The target is a flavodoxin-like domain-containing protein from Methanosarcinales.

Target sequence: MTKAVIVYATFNGYTKKMAEAIGEGLMGAGIEVKSIIATKAKANDLDDADVVILGCPTYGHNLLYGMKRFLLEMEKADVKGKIGAAFGSYEWSGESVSKIDTTMRYRFSMDMVEPLRLMGAHPTGLKDSNEFGRKIADKIKIGGI

Starting binder: QDDDDDDDEAKDIRDQRLYMAALALVQGDSSSADEAFSDIDVSEAEVEEYIKIAKEILKFFSQ

All structures and binding effects described here are computed, not measured.

What happens when the starting binder, the first reference, takes tyrosine in place of both Asp15 and Ile57?

Prediction: The pair is predicted to weaken binding greatly. In the reference, Asp15 on helix 1 and Ile57 on helix 3 both rest against target Tyr65, and Ile57 also meets target Lys68. The new design cannot be placed reliably on the target. Crowding is a possible cause, but neither swap can be blamed alone.

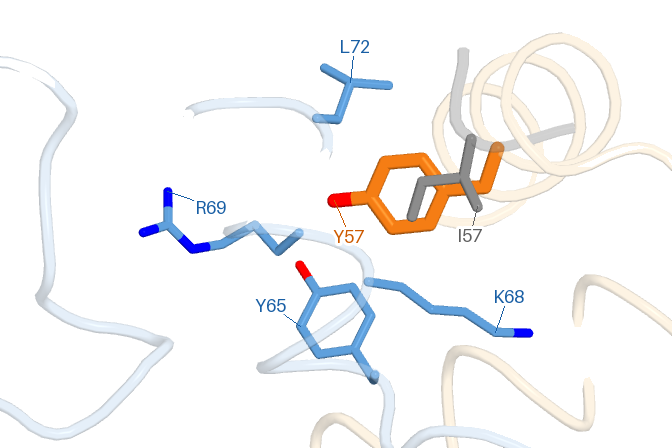
Tyrosine in place of Ile57 near target Tyr65, Lys68, Arg69 and Leu72, with the old side chain gray, the new one orange and target residues blue. Dashes in these pictures mark polar contacts in a single prediction; some don't hold up in repeat predictions, and the text doesn't count them.

What if tyrosine in place of Asp15 comes with isoleucine in place of Gln16?

Prediction: This design is predicted to be strongly deleterious. Tyr15 keeps the contact with target Tyr65 and adds Thr39. However, Gln16 lies against target Tyr59 and Leu64 and hydrogen-bonds to the Tyr65 backbone, whereas Ile16 only grazes target Phe11 and Tyr65. Binder Asp5 also loses its salt bridge to target Lys16. Isoleucine's side chain cannot hydrogen-bond, which may explain part of the cost.

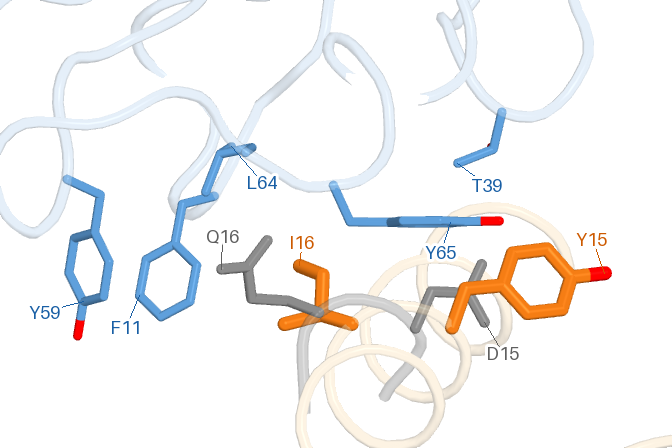
Isoleucine in place of Gln16 and tyrosine in place of Asp15, with target Phe11, Thr39, Tyr59, Leu64 and Tyr65.

How does the binder fare with glutamine in place of Glu9 and glycine in place of Asp12?

Prediction: These helix 1 swaps are predicted to be neutral. Gln9 stays against target Asn12, while its hydrogen bond shifts from the backbone of target Gly13 to that of Phe11. Gly12 gives up the hydrogen bond to target Thr39, so that bond seems dispensable, unless Gln9 compensates.

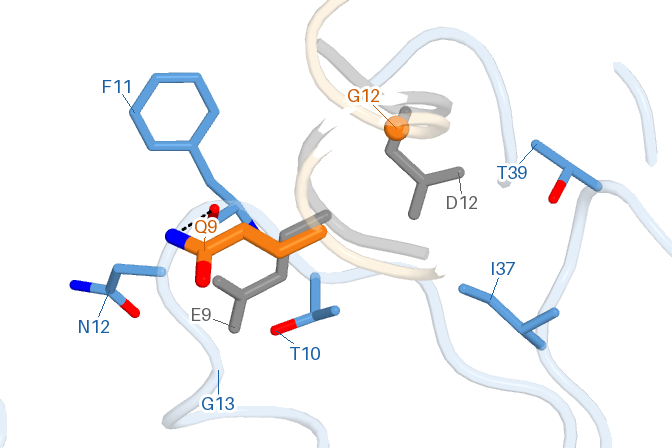
Glutamine in place of Glu9 and glycine in place of Asp12, near target Phe11, Asn12, Gly13 and Thr39.

What does tyrosine in place of Asp5 do?

Prediction: Binding is predicted to stay about the same. The salt bridge to target Lys16 disappears, Tyr5 finds no lasting partner, and binder Gln16 loses touch with target Tyr59. This charge pair near the start of helix 1 probably contributes little, as is common where water competes for the charges.

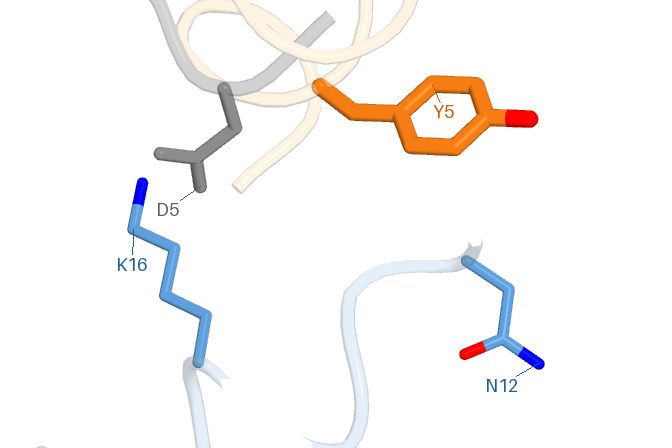
Tyrosine in place of Asp5, with target Asn12 and Lys16.

What about phenylalanine in place of Asp15, with threonine in place of Val42?

Prediction: The design is predicted to strengthen binding and becomes the reference, carrying both swaps forward. Asp15 touches only target Tyr65, while Phe15 reaches Thr39 too, and its ring plausibly suits the tyrosine better than a carboxylate does. Binder position 42 lies in a loop and has no persistent target contact before or after. Phe15 is thus the likelier contributor, though it is not tested alone.

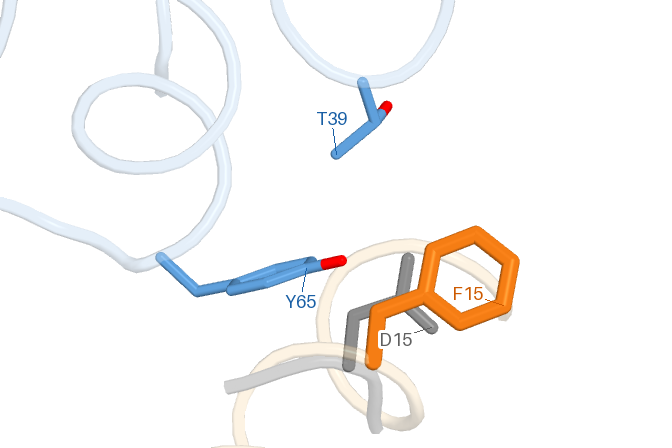
Phenylalanine in place of Asp15, beside target Thr39 and Tyr65.

What follows from aspartate in place of Phe60?

Prediction: This swap is predicted to weaken binding severely. Phe60, on helix 3, nestles among target Leu71, Leu72, Glu75, Thr103, Arg107 and Phe108, and its backbone hydrogen-bonds to Arg107. With aspartate, no dependable bound arrangement emerges. A short, charged side chain presumably cannot fill this largely nonpolar pocket and may be repelled by target Glu75.

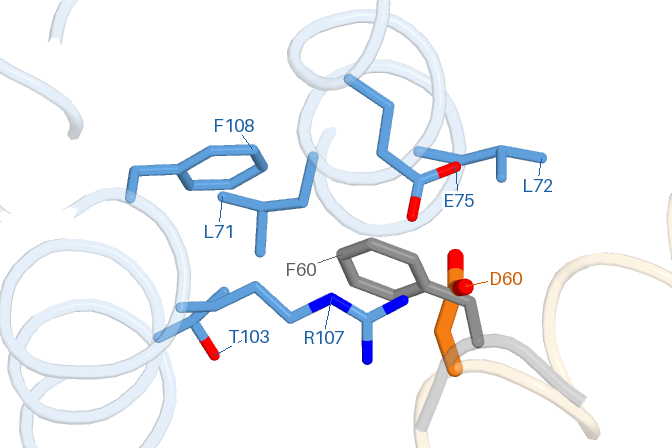
Aspartate in place of Phe60, overlaid on the reference pose among target Leu71, Leu72, Glu75, Thr103, Arg107 and Phe108.

How does methionine in place of Ile57 compare?

Prediction: It is predicted to be strongly deleterious. Met57 retains the contacts with target Tyr65 and Lys68 and adds Arg69, so the contacts do not explain the result. Isoleucine's compact, branched shape may fit better than a longer, flexible chain.

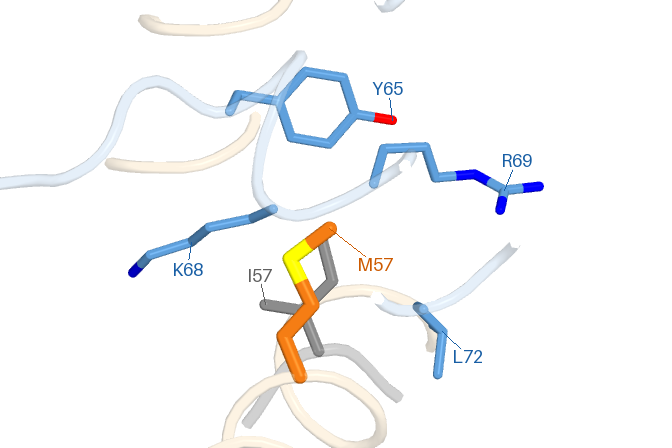
Methionine in place of Ile57, with target Tyr65, Lys68, Arg69 and Leu72.

What comes of arginine in place of Ile13 and phenylalanine in place of Tyr50?

Prediction: Together they are predicted to be beneficial, and both enter the reference. Ile13 has no stable target contact in the outgoing reference, whereas Arg13 lies along target Phe11 and hydrogen-bonds to its backbone. On helix 3, Phe50 sheds a hydroxyl but still rests on target Tyr65. Arginine's reach and hydrogen-bond donors offer one explanation, although either swap could be responsible.

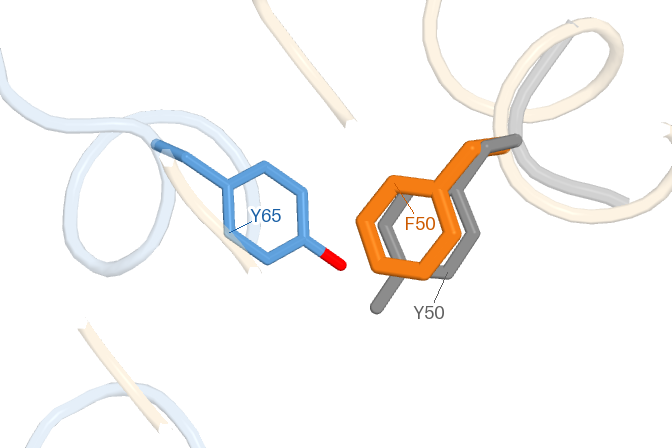
Phenylalanine in place of Tyr50, beside target Tyr65.

What is the effect of glutamate in place of both Asp12 and Phe15?

Prediction: The combination is predicted to weaken binding. Like Asp12, Glu12 touches target Ile37 and Thr39 and hydrogen-bonds to the latter. Glu15 still meets target Tyr65 but no longer Thr39. Trading a nonpolar ring for a charge beside that tyrosine seems the likelier cost.

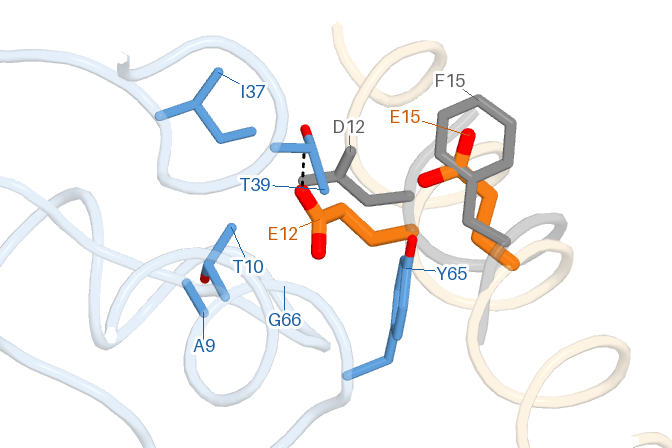
Glutamate in place of Asp12 and Phe15, near target Ile37, Thr39 and Tyr65.

What if the binder has serine in place of Gln16 and aspartate in place of Phe61?

Prediction: Binding is predicted to weaken sharply. Ser16 merely brushes target Tyr65, losing the backbone hydrogen bond and the contacts with target Tyr59 and Leu64. Phe61 fits against target Leu63, Lys68, Leu71 and Lys99, while Asp61 offers only a salt bridge to Lys68. Binder Tyr19 also loses its hydrogen bond to that lysine. Both helices give up packing, so both swaps may matter.

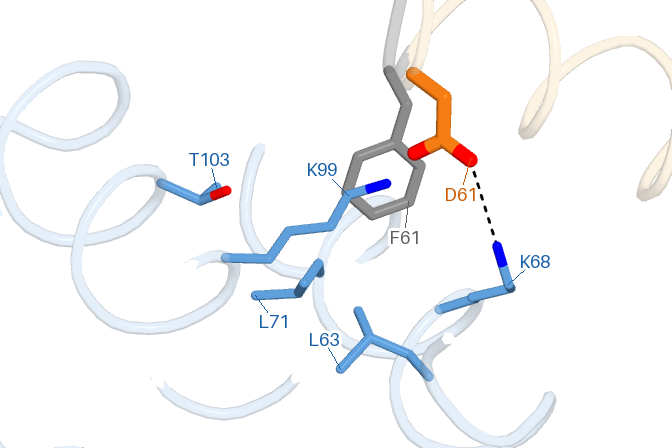
Aspartate in place of Phe61, with target Leu63, Lys68, Leu71 and Lys99.

And glutamine in place of Asp12, with asparagine in place of Gln16?

Prediction: This design is predicted to be neutral, and the reference stands. Gln12 preserves the contacts with target Ile37 and Thr39. Asn16 lets go of target Tyr59 and Leu64 but keeps the hydrogen bond to the Tyr65 backbone. Elsewhere, binder Glu9 gains a hydrogen bond to the backbone of target Gly13, and binder Asp8 loses its salt bridge to target Lys40. Set beside the isoleucine and serine designs, this suggests that the amide's hydrogen bond matters more than packing at position 16.

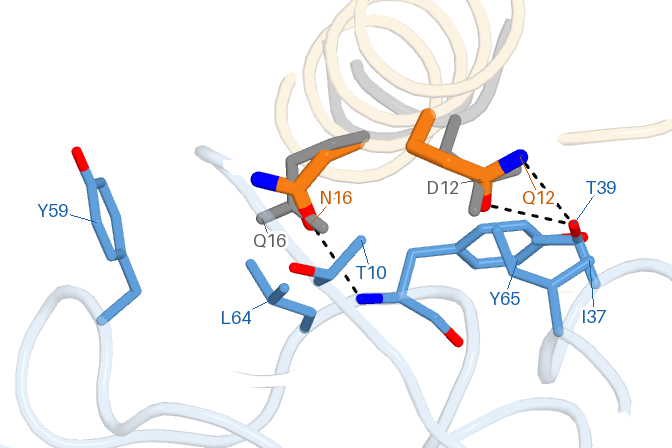
Glutamine in place of Asp12 and asparagine in place of Gln16, near target Ile37, Thr39, Tyr59, Leu64 and Tyr65.

How do asparagines in place of Asp5 and Phe15 affect the design?

Prediction: They are predicted to be deleterious. Asn5 only skims target Lys16 where there was a salt bridge, and Asn15 keeps target Tyr65 but loses Thr39. Since the earlier tyrosine swap at position 5 breaks the same bridge with little effect, the missing ring is the more probable cause.

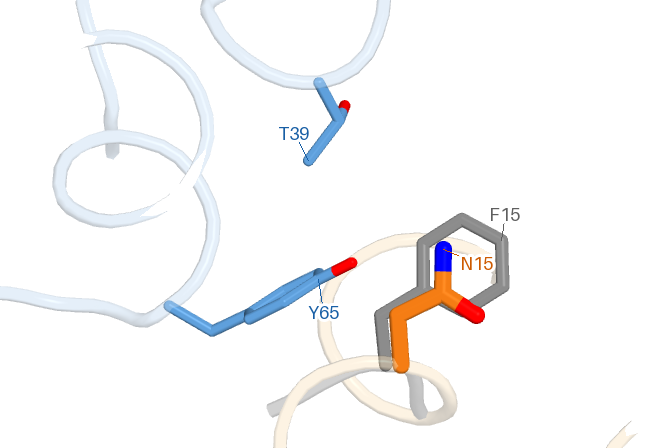
Asparagine in place of Phe15, beside target Thr39 and Tyr65.

What happens with valine in place of Ile57 and glycine in place of Phe61?

Prediction: The swaps are predicted to weaken binding greatly. The binder's placement becomes uncertain, so new contacts cannot be assigned. Valine trims the side chain that meets target Tyr65 and Lys68, while glycine removes the ring beside target Leu63 and Leu71 and may loosen helix 3. Their shares of the loss cannot be separated.

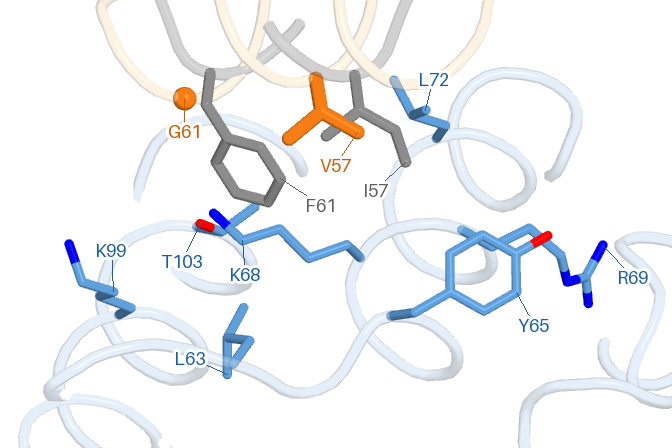
Valine in place of Ile57 and glycine in place of Phe61, near target Leu63, Tyr65, Lys68 and Lys99.

What about tyrosine in place of Asp8, alongside aspartate in place of Phe61?

Prediction: This pairing is predicted to be deleterious. Tyr8 exchanges a salt bridge to target Lys40 for packing against Ile37 and Lys40. Asp61 again pairs with target Lys68, and binder Tyr19 again loses its hydrogen bond there. Both designs containing Asp61 suggest that a salt bridge is a poor substitute for the ring's broad contact, though neither isolates it.

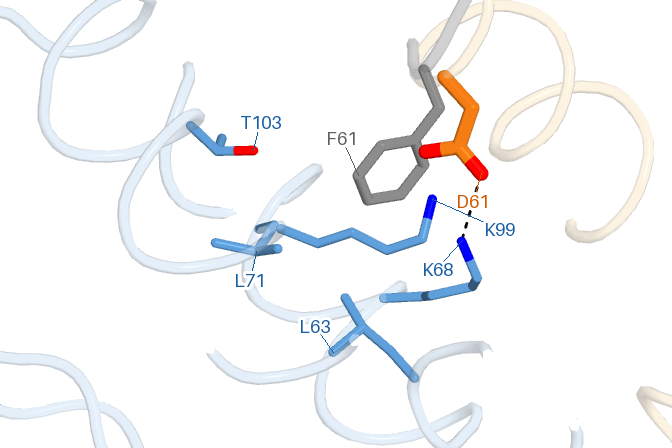
Aspartate in place of Phe61, among target Leu63, Lys68, Leu71, Lys99 and Thr103.

What does arginine in place of Lys11 do?

Prediction: The swap is predicted to strengthen binding and joins the reference. Lys11, on helix 1, has no lasting hold on the target, but Arg11 hydrogen-bonds to target Thr39. Its longer side chain and broad guanidinium group probably make that bond possible, apparently outweighing the nearby positive charge of target Lys40.

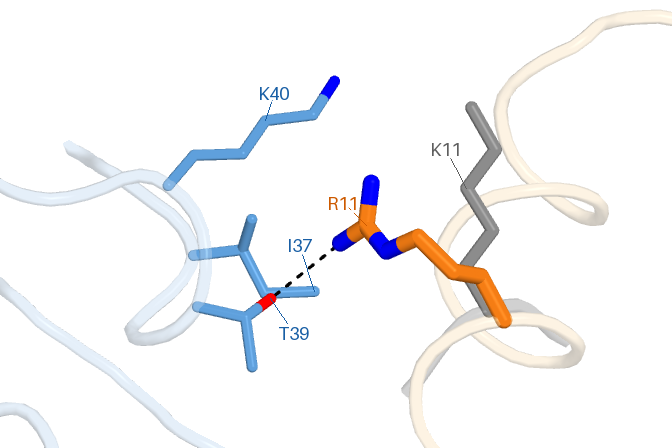
Arginine in place of Lys11, with target Ile37, Thr39 and Lys40.

How does the binder respond to leucine in place of Arg11 and asparagine in place of Asp12?

Prediction: Binding is predicted to weaken. Leu11 cannot hydrogen-bond to target Thr39 through its side chain and finds no regular partner. Asn12 keeps its hydrogen bond to that threonine but loses the packing, and binder Glu9 parts from target Thr10. The result fits a useful role for Arg11, although Asn12 may share the cost.

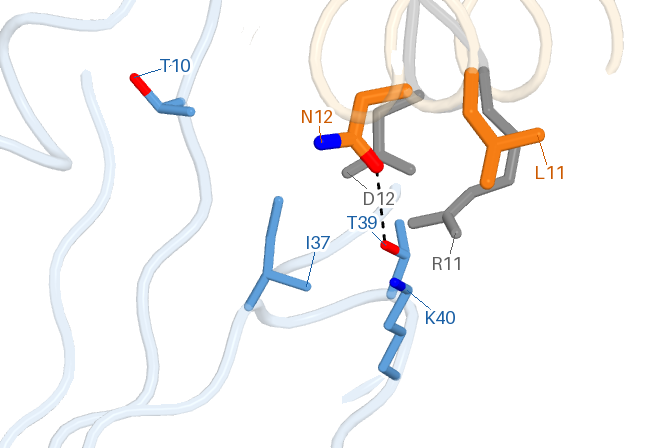
Asparagine in place of Asp12 and leucine in place of Arg11, near target Thr10, Ile37, Thr39 and Lys40.

What results from glutamine in place of Asp12 and asparagine in place of Phe15?

Prediction: The design is predicted to be strongly deleterious. Gln12 touches target Ile37 but loses both the packing and the hydrogen bond with Thr39. Asn15 meets target Tyr65, as Phe15 does, with a smaller, polar surface. Binder Arg11 also loses its bond to target Thr39, and binder Glu9 its contact with target Thr10. Gln12 appears in an earlier neutral design, so the damage may come from the lost ring or from the combination.

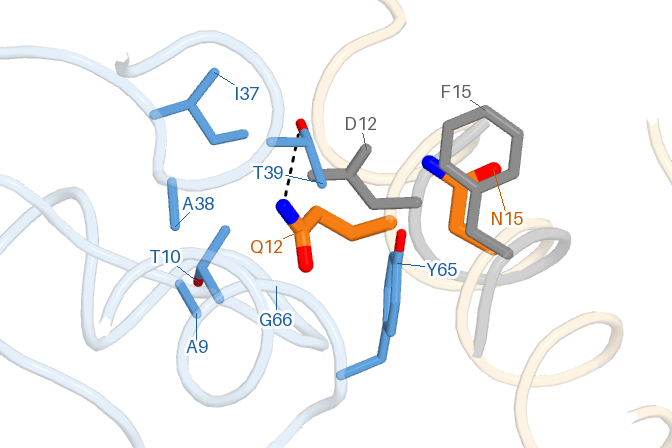
Glutamine in place of Asp12 and asparagine in place of Phe15, near target Thr10, Ile37, Thr39 and Tyr65.

The best design overall has arginine in place of Lys11 and Ile13, phenylalanine in place of Asp15 and Tyr50, and threonine in place of Val42. It is predicted to bind far more strongly than the starting binder, and its interface is modelled with confidence.

Final binder: QDDDDDDDEARDRRFQRLYMAALALVQGDSSSADEAFSDIDTSEAEVEEFIKIAKEILKFFSQ

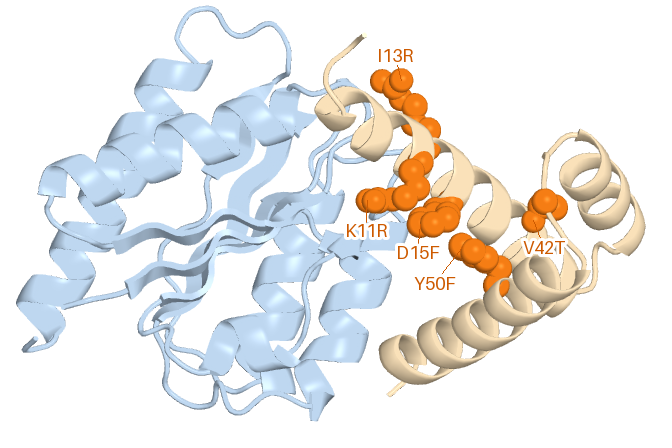
The whole final complex, with the target pale blue, the binder pale orange and the side chains that differ from the start as orange spheres.

What does this target want from a binder?

On helix 3, the predictions favor well-fitted nonpolar side chains. The clearest cases are Phe60, in the pocket around target Leu71, Leu72 and Phe108, and Ile57, against target Tyr65 and Lys68. Paired swaps also support Phe61 beside target Leu63. Target Tyr65 is shared between helices 1 and 3, surrounded by binder Phe15, Tyr19, Phe50, Ile53 and Ile57.

On helix 1, they favor phenylalanine at 15, an amide at 16 that bonds to the backbone of target Tyr65, and arginines at 11 and 13 that reach target Thr39 and the Phe11 backbone, respectively. Of these, only Arg11 is tested alone. Binder positions 5, 9 and, in some settings, 12 appear more tolerant.

The predictions argue against aspartate or glycine in place of the rings near the end of helix 3, reshaping Ile57, and glutamate or asparagine at 15. An added contact or salt bridge is not enough to improve predicted binding when it costs a side chain that already fits.